Engineer: A tryptophan on one strand of the target lies among the loops that form this site. The target is a rhamnogalacturonan lyase domain-containing protein from Candidatus Atribacteria bacterium CG2_30_33_13, and the binder is a nanobody.

Target sequence: MNGDKAVTATFAANTGCLLVKVYNPEGAGYGAGWVKLFNNSMTFGPYDTDANGWYTFTNIPVGTYTLTATRPGNSGWISPSVQVTITIGAVCQEVELRYTN

Starting nanobody: QVQLQESGGGLVQPGGSLRLSCIASGRTSSLFAIGWFRQVPGKERTFVSGINLETGRAYYVNSVKGRFTISRDRAKNTVYLQMNSLKPEDTAVYYCAALDRDFNYDYWGQGTQVTVSS

Modelled complex:
């Protein structure tokens, strides 16, 4: 009979880095809020951005994710999102998001 | 799963103070942030102040900076909004709202009226 067996391995070392920059609608100075990176399998965050609106995700398994930023808006919480594909690399990929109000 | 109850509203003269409370109950360990919003009669609800429950980082709109202070008592699952130097334009219904770690923030209180009039 067929004795071949597939070996399935999860490569924890196959990760990337993502620098997130989030801006207010005017493009200036505000920057505060939270970021979350997730897909059907994994969730990273939410985490505080710094005073400039920046946050760096490290050691993220390669794959496609939704990046969501959130902060208080005028009538509730606002949460813009974008799709991001994380690949292996020594230099962080960069992504920008903008709050809509 | 999470219920929010506001209290502490009332009628005060300009320059006065009030302290609002927002008591959270239910699955409160999942909450990430609590914020205060206010609605002026005839206008849309607006953000006032918020606090990250994990870090204690506080956020304020510019019109209340220096006058309002948000704080928390973790043992009581309560967030406070200390409102000092109140002005007639602070008159509104004040709501607390909660954001959980999954960004599911349909948790809102019933509102408490604050009236500042001379």

Analyst: That is target Trp34, with numbering running straight along each chain rather than following an antibody scheme. All the structures and binding effects here are computed predictions, with no laboratory measurement behind them.

Engineer: The first round mutates the binder to F32Y/L99F. Phe32 in CDR1 rests against target Trp34 and Pro46, and Leu99 in CDR3 against target Trp77. How would you characterise the effect?

Analyst: Unfavourable: predicted binding suffers. The variant has no reliable placement, so contacts cannot show which larger side chain is responsible.

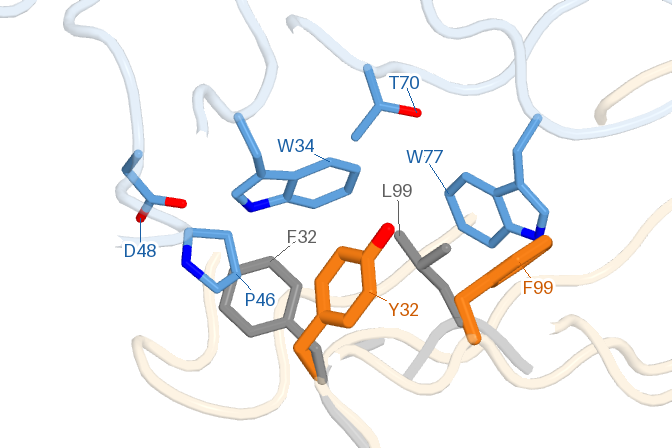
F32Y/L99F is overlaid on the parent pose near target Trp34, Pro46 and Trp77, with old side chains gray, new ones orange and target residues blue. The close-ups each come from a single predicted structure, whose polar contacts are dashed; the description keeps to bonds found in a majority of the models.

Engineer: Should F32Y/F103E be carried forward? It pairs that tyrosine with a change at CDR3 Phe103, which touches target Lys36, Pro46, Thr68 and Thr70.

Analyst: No; it is predicted to undermine binding, and the pose is uncertain. Glutamate could in principle pair with the lysine, but burying a charge may be costly. Neither mutation is isolated.

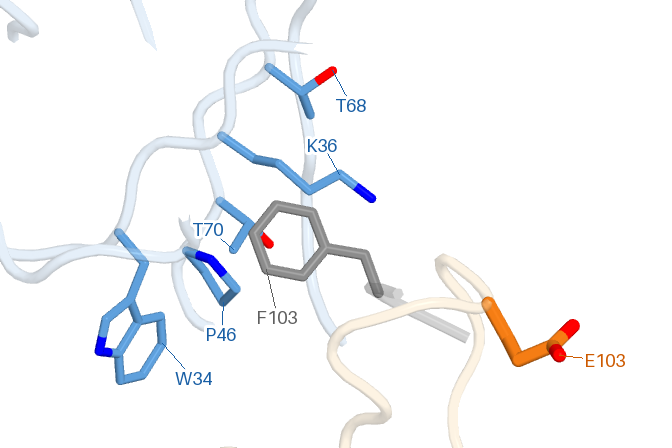
F103E is overlaid on the parent pose near target Lys36, Pro46, Thr68 and Thr70.

Engineer: Rank A97L/D102Q against the parent sequence, still our starting design. In CDR3, Ala97 grazes target Trp77, and Asp102 has a backbone hydrogen bond to target Lys36.

Analyst: The parent is predicted to bind more strongly. The variant finds no dependable pose, leaving the cause unexplained.

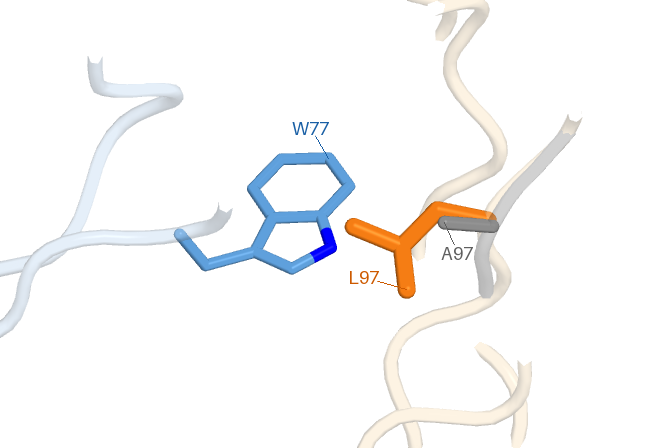
A97L is overlaid on the parent pose beside target Trp77.

Engineer: What happens with F32L/D102S? It replaces the ring against target Trp34 and Pro46, and the aspartate beside target Lys36.

Analyst: Predicted binding goes down, with no trustworthy placement. Leucine may cover the tryptophan less well than a flat ring, though the serine could also contribute.

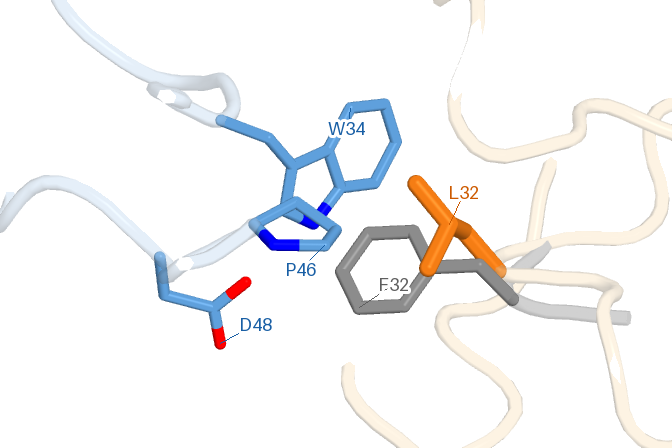
F32L is overlaid on the parent pose near target Trp34, Pro46 and Asp48.

Engineer: Is A97P/A98R favourable or unfavourable? Both CDR3 alanines only brush target Trp77.

Analyst: Neither; the prediction looks neutral, and the parent stays. Both replacements still just brush that ring, probably too peripheral to matter much. Binder Tyr105 gains target Gly76, while binder Phe37 loses target Ser75.

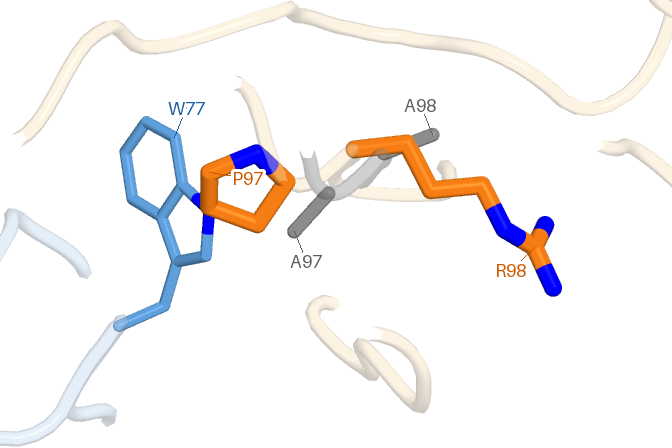
A97P/A98R is shown beside target Trp77.

Engineer: In R57K/L99M, the old CDR2 Arg57 hydrogen-bonds to the backbone of target Thr49, and binder Leu99 touches target Trp77. What is the effect?

Analyst: Strongly favourable: predicted binding improves greatly, making this the parent sequence. Binder Lys57 keeps the bond and also lies against target Asp48. Binder Met99 meets target Trp34 and Thr70. The pose shifts, with binder Tyr59 gaining a hydrogen bond to target Trp34 and binder Phe37 leaving target Ser75 and Gly76. Flexible, unbranched side chains may ease the fit around the tryptophan, but the credit is shared.

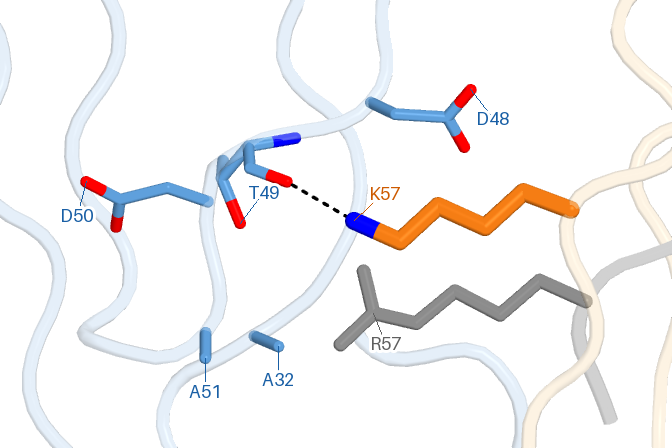
R57K is shown near target Asp48, Thr49 and Asp50.

Engineer: Should F32Q/F103A be added? Binder Phe32 touches target Trp34 and Pro46, and binder Phe103 now spans target Trp34 to Lys36, Pro46, and Thr68 to Thr70.

Analyst: No; it is predicted to undermine binding severely, and no clear pose emerges. Removing both rings probably strips away much of the nonpolar cover over this patch.

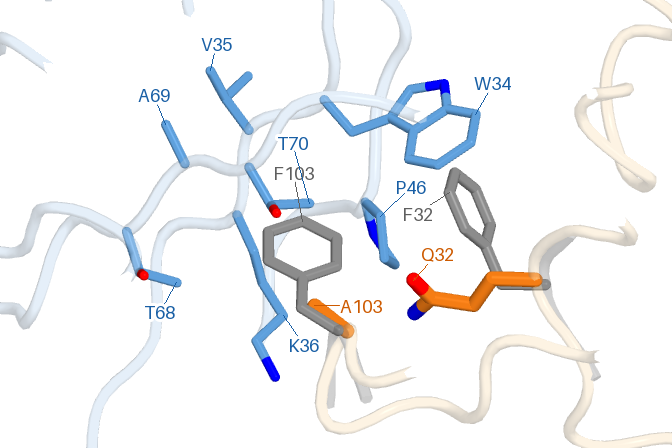
F32Q/F103A is overlaid on the parent pose near target Trp34, Lys36, Pro46 and Thr70.

Engineer: How does D102N rank against the parent sequence, where binder Asp102 forms a salt bridge with target Lys36?

Analyst: The parent is far stronger in the prediction. Asparagine hardly reaches the lysine, binder Lys57 loses its bond to target Thr49, and binder Asn52 loses packing against target Asp48. Since the side chains are similar in size, the charge probably helps seat this parent.

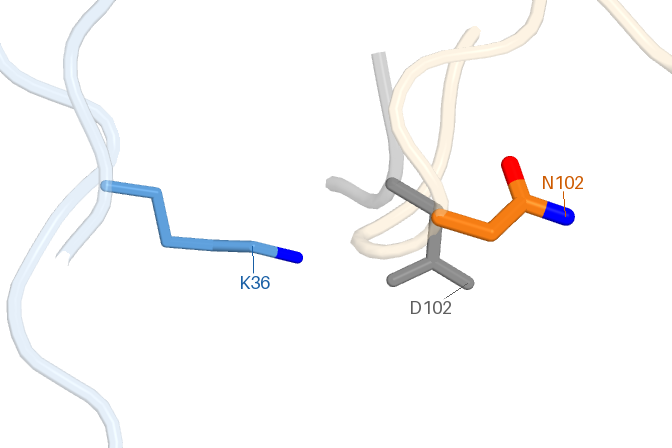
D102N is shown beside target Lys36.

Engineer: What happens with R101Y? CDR3 Arg101 has a backbone hydrogen bond to target Lys36, bonds to the backbone of target Gly45, and leans on target Pro46.

Analyst: Predicted binding goes up, and the mutation joins the parent sequence. Tyrosine gives up the bond to target Gly45 but keeps the other contacts. Aromatic rings sit well against proline, and removing a positive charge near the target's lysine may also help.

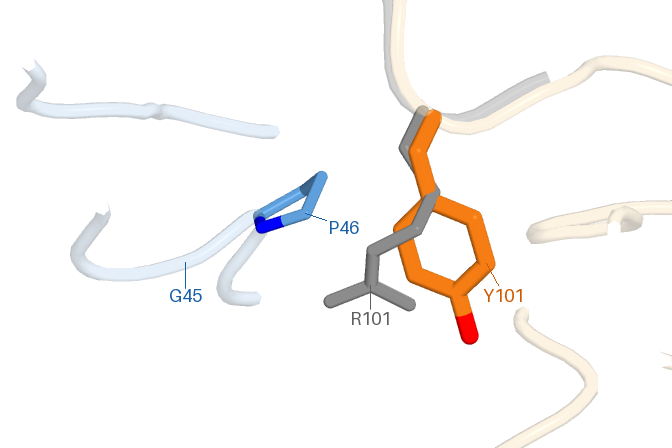
R101Y is shown near target Gly45 and Pro46.

Engineer: Is F32V alone favourable or unfavourable? The old ring still lies against target Trp34 and Pro46.

Analyst: Strongly unfavourable, as predicted binding falls steeply and the placement becomes unreliable. Short, branched valine probably cannot span the surface that phenylalanine covers.

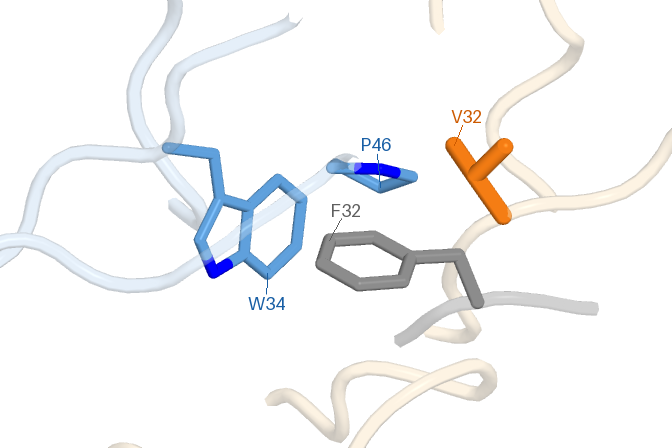
F32V is shown near target Trp34 and Pro46.

Engineer: Characterise F32V/F103G, which also replaces the CDR3 ring lying across target Trp34, Lys36, Pro46 and Thr70.

Analyst: Unfavourable: modelled binding suffers badly, without a settled pose. Glycine offers no side chain for packing, but F32V alone is already very damaging, so glycine's share is unknown.

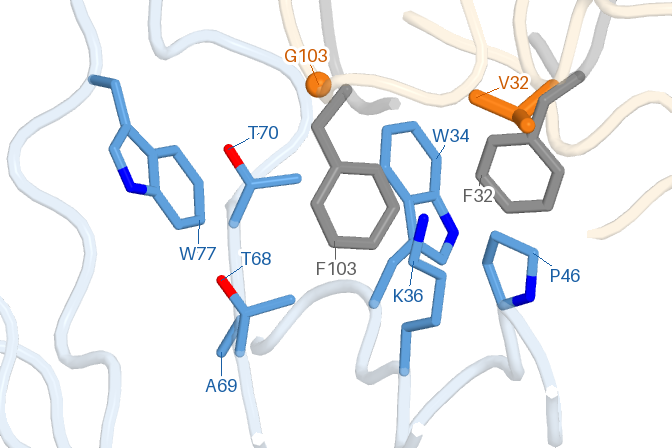
F32V/F103G is overlaid on the parent pose near target Trp34, Lys36, Pro46 and Thr70.

Engineer: Should A33F/Y59V go forward? CDR1 Ala33 touches target Trp34. CDR2 Tyr59 hydrogen-bonds to target Trp34 and Asp48, and rests against that tryptophan and target Pro72.

Analyst: No; expected binding is much weaker, and the pose is unresolved. Valine cannot make tyrosine's hydrogen bonds, and phenylalanine may crowd the tryptophan. Either could explain it.

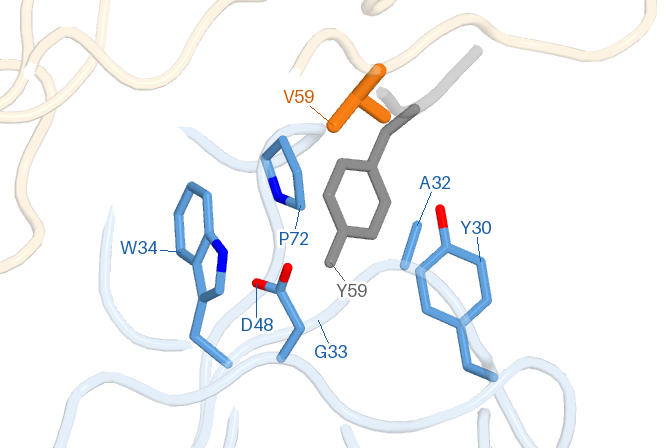
Y59V is shown near target Trp34, Asp48 and Pro72.

Engineer: Which is stronger, the parent sequence or T55N? CDR2 Thr55 hydrogen-bonds to target Asp48.

Analyst: The parent, according to the prediction. Asparagine keeps that bond, so the contacts do not explain the loss.

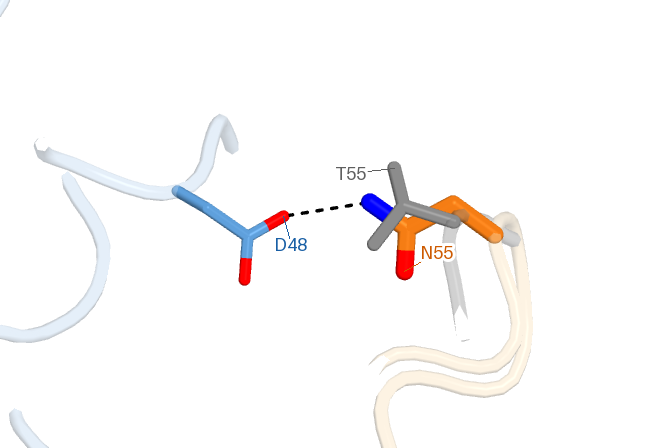
T55N is shown beside target Asp48.

Engineer: What happens with T55S/F103M? It changes the same partner of target Asp48, plus the ring spread over target Trp34, Lys36, Pro46, Thr70 and their neighbours.

Analyst: Predicted binding rises, giving a new parent sequence. Serine keeps the hydrogen bond, while methionine covers a smaller patch, target Trp34, Pro46 and Thr70. Binder Phe37 gains target Gly73, and binder Tyr105 gains target Asn74. Binder Met99 loses target Thr70, and the salt bridge from binder Asp102 disappears, so that bridge is not always required. A better fit against the target loop may compensate, though neither mutation can be credited alone.

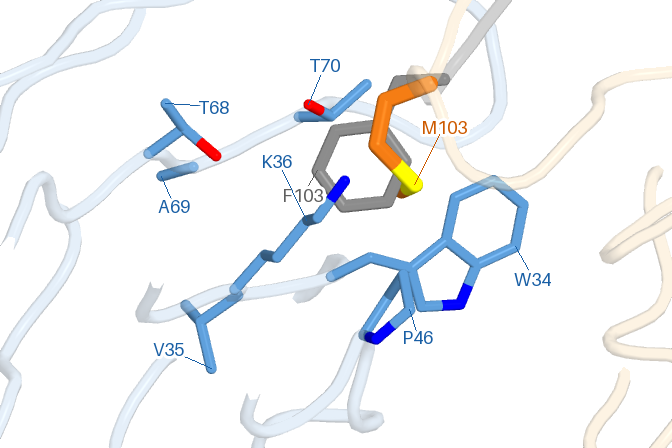
F103M is shown near target Trp34, Lys36, Pro46 and Thr70.

Engineer: Is M99L/M103F favourable or unfavourable? It restores the starting residues. Both methionines touch target Trp34, and binder Met103 also meets target Pro46 and Thr70.

Analyst: Strongly unfavourable in the prediction. Leucine still touches the tryptophan, phenylalanine spreads more widely, and the salt bridge returns, while binder Tyr105 moves from target Pro72 to Gly73. These contacts do not readily explain so large a drop; perhaps methionine's flexibility allows a less strained fit.

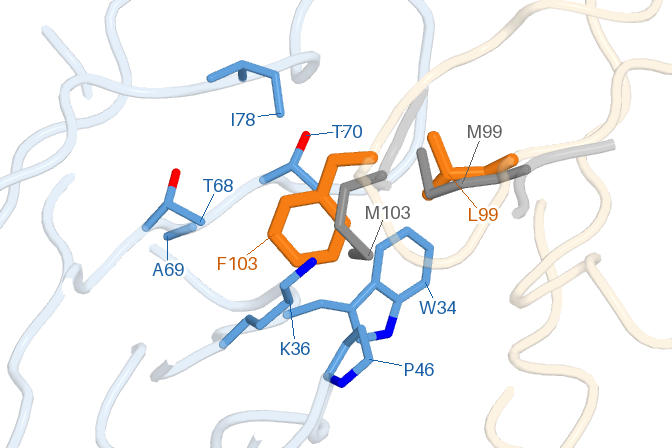
M99L/M103F is shown near target Trp34, Lys36, Pro46 and Thr70.

Engineer: What is the effect of L53W/S55T? In CDR2, Leu53 has no consistent target contact, and Ser55 bonds to target Asp48.

Analyst: Unfavourable: computed binding suffers. The new tryptophan finds no lasting partner, and threonine keeps the bond. Binder Met103 trades target Thr70 for Gly76 and Trp77, and binder Tyr101 loses its backbone bond to target Lys36. That CDR3 rearrangement may be the cost, but either mutation could cause it.

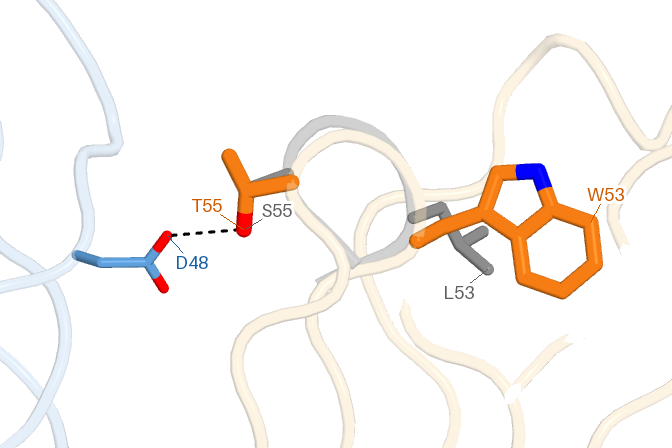
L53W/S55T is shown near target Asp48.

Engineer: Should S55G/Y59S be kept? Both old residues hydrogen-bond to target Asp48. Binder Tyr59 also bonds to target Trp34 and lies against target Ala32, Trp34 and Pro72.

Analyst: No; it is predicted to weaken binding greatly. Glycine makes no stable contact, and the new serine retains only target Pro72. Binder Asn52 also loses packing against target Asp48. Dismantling the network around that aspartate and the tryptophan is the likely cause.

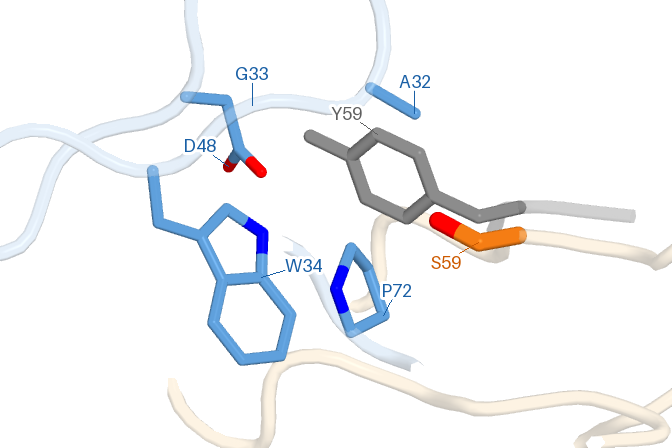
Y59S is shown near target Ala32, Trp34, Asp48 and Pro72.

Engineer: Rank M99F against the parent sequence, where binder Met99 touches target Trp34.

Analyst: The parent is predicted to bind far more strongly. Phenylalanine sits against target Thr70 and Trp77 instead, and the pose shifts, taking framework Phe37 and Phe47 off target Gly73. The rigid ring probably cannot fit where methionine does.

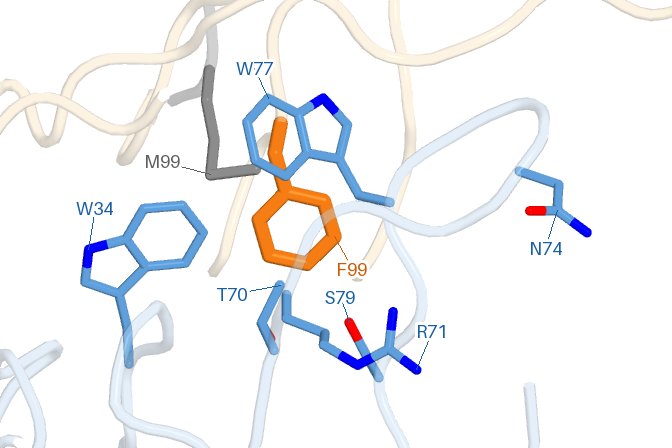
M99F is shown near target Trp34, Thr70 and Trp77.

Engineer: Which design comes out best overall?

Analyst: The one carrying T55S/R57K/L99M/R101Y/F103M. Its predicted binding is far better than the starting design's, and its interface is modelled with confidence.

Final sequence: QVQLQESGGGLVQPGGSLRLSCIASGRTSSLFAIGWFRQVPGKERTFVSGINLESGKAYYVNSVKGRFTISRDRAKNTVYLQMNSLKPEDTAVYYCAAMDYDMNYDYWGQGTQVTVSS

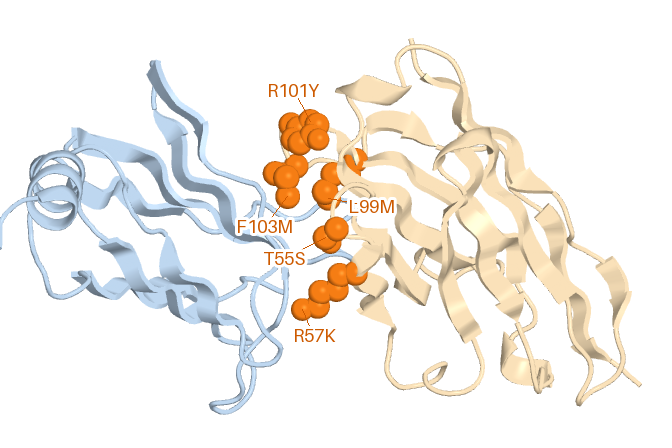
The whole final complex is shown with the target pale blue, the binder pale orange and side chains that differ from the start as orange spheres.

Engineer: So what does this target want from a binder?

Analyst: The predictions favour nonpolar cover over target Trp34 and Pro46. The binder supplies it with phenylalanine at 32, a small alanine at 33, flexible methionines at 99 and 103, and tyrosine at 101. Single mutations support the choices at 32, 99 and 101; the others rest on paired changes.

Around target Asp48, they favour hydrogen-bonding partners: binder Asn52, a small hydroxyl side chain at 55, and Tyr59, which links that aspartate to the tryptophan. Binder Lys57 reaches the neighbouring backbone. The binder's aromatic Phe37, Phe47, Tyr105 and Trp108 cover the target loop from Pro72 to Ser75, though no round mutates them.

On the binder, the predictions argue against shrinking Phe32 or Tyr59, putting phenylalanine at 99, or using asparagine at 55. Asp102 looks worth keeping, even though the final model lacks its salt bridge. A broader footprint is no guarantee of better predicted binding; how the side chains fit around target Trp34 appears to matter more.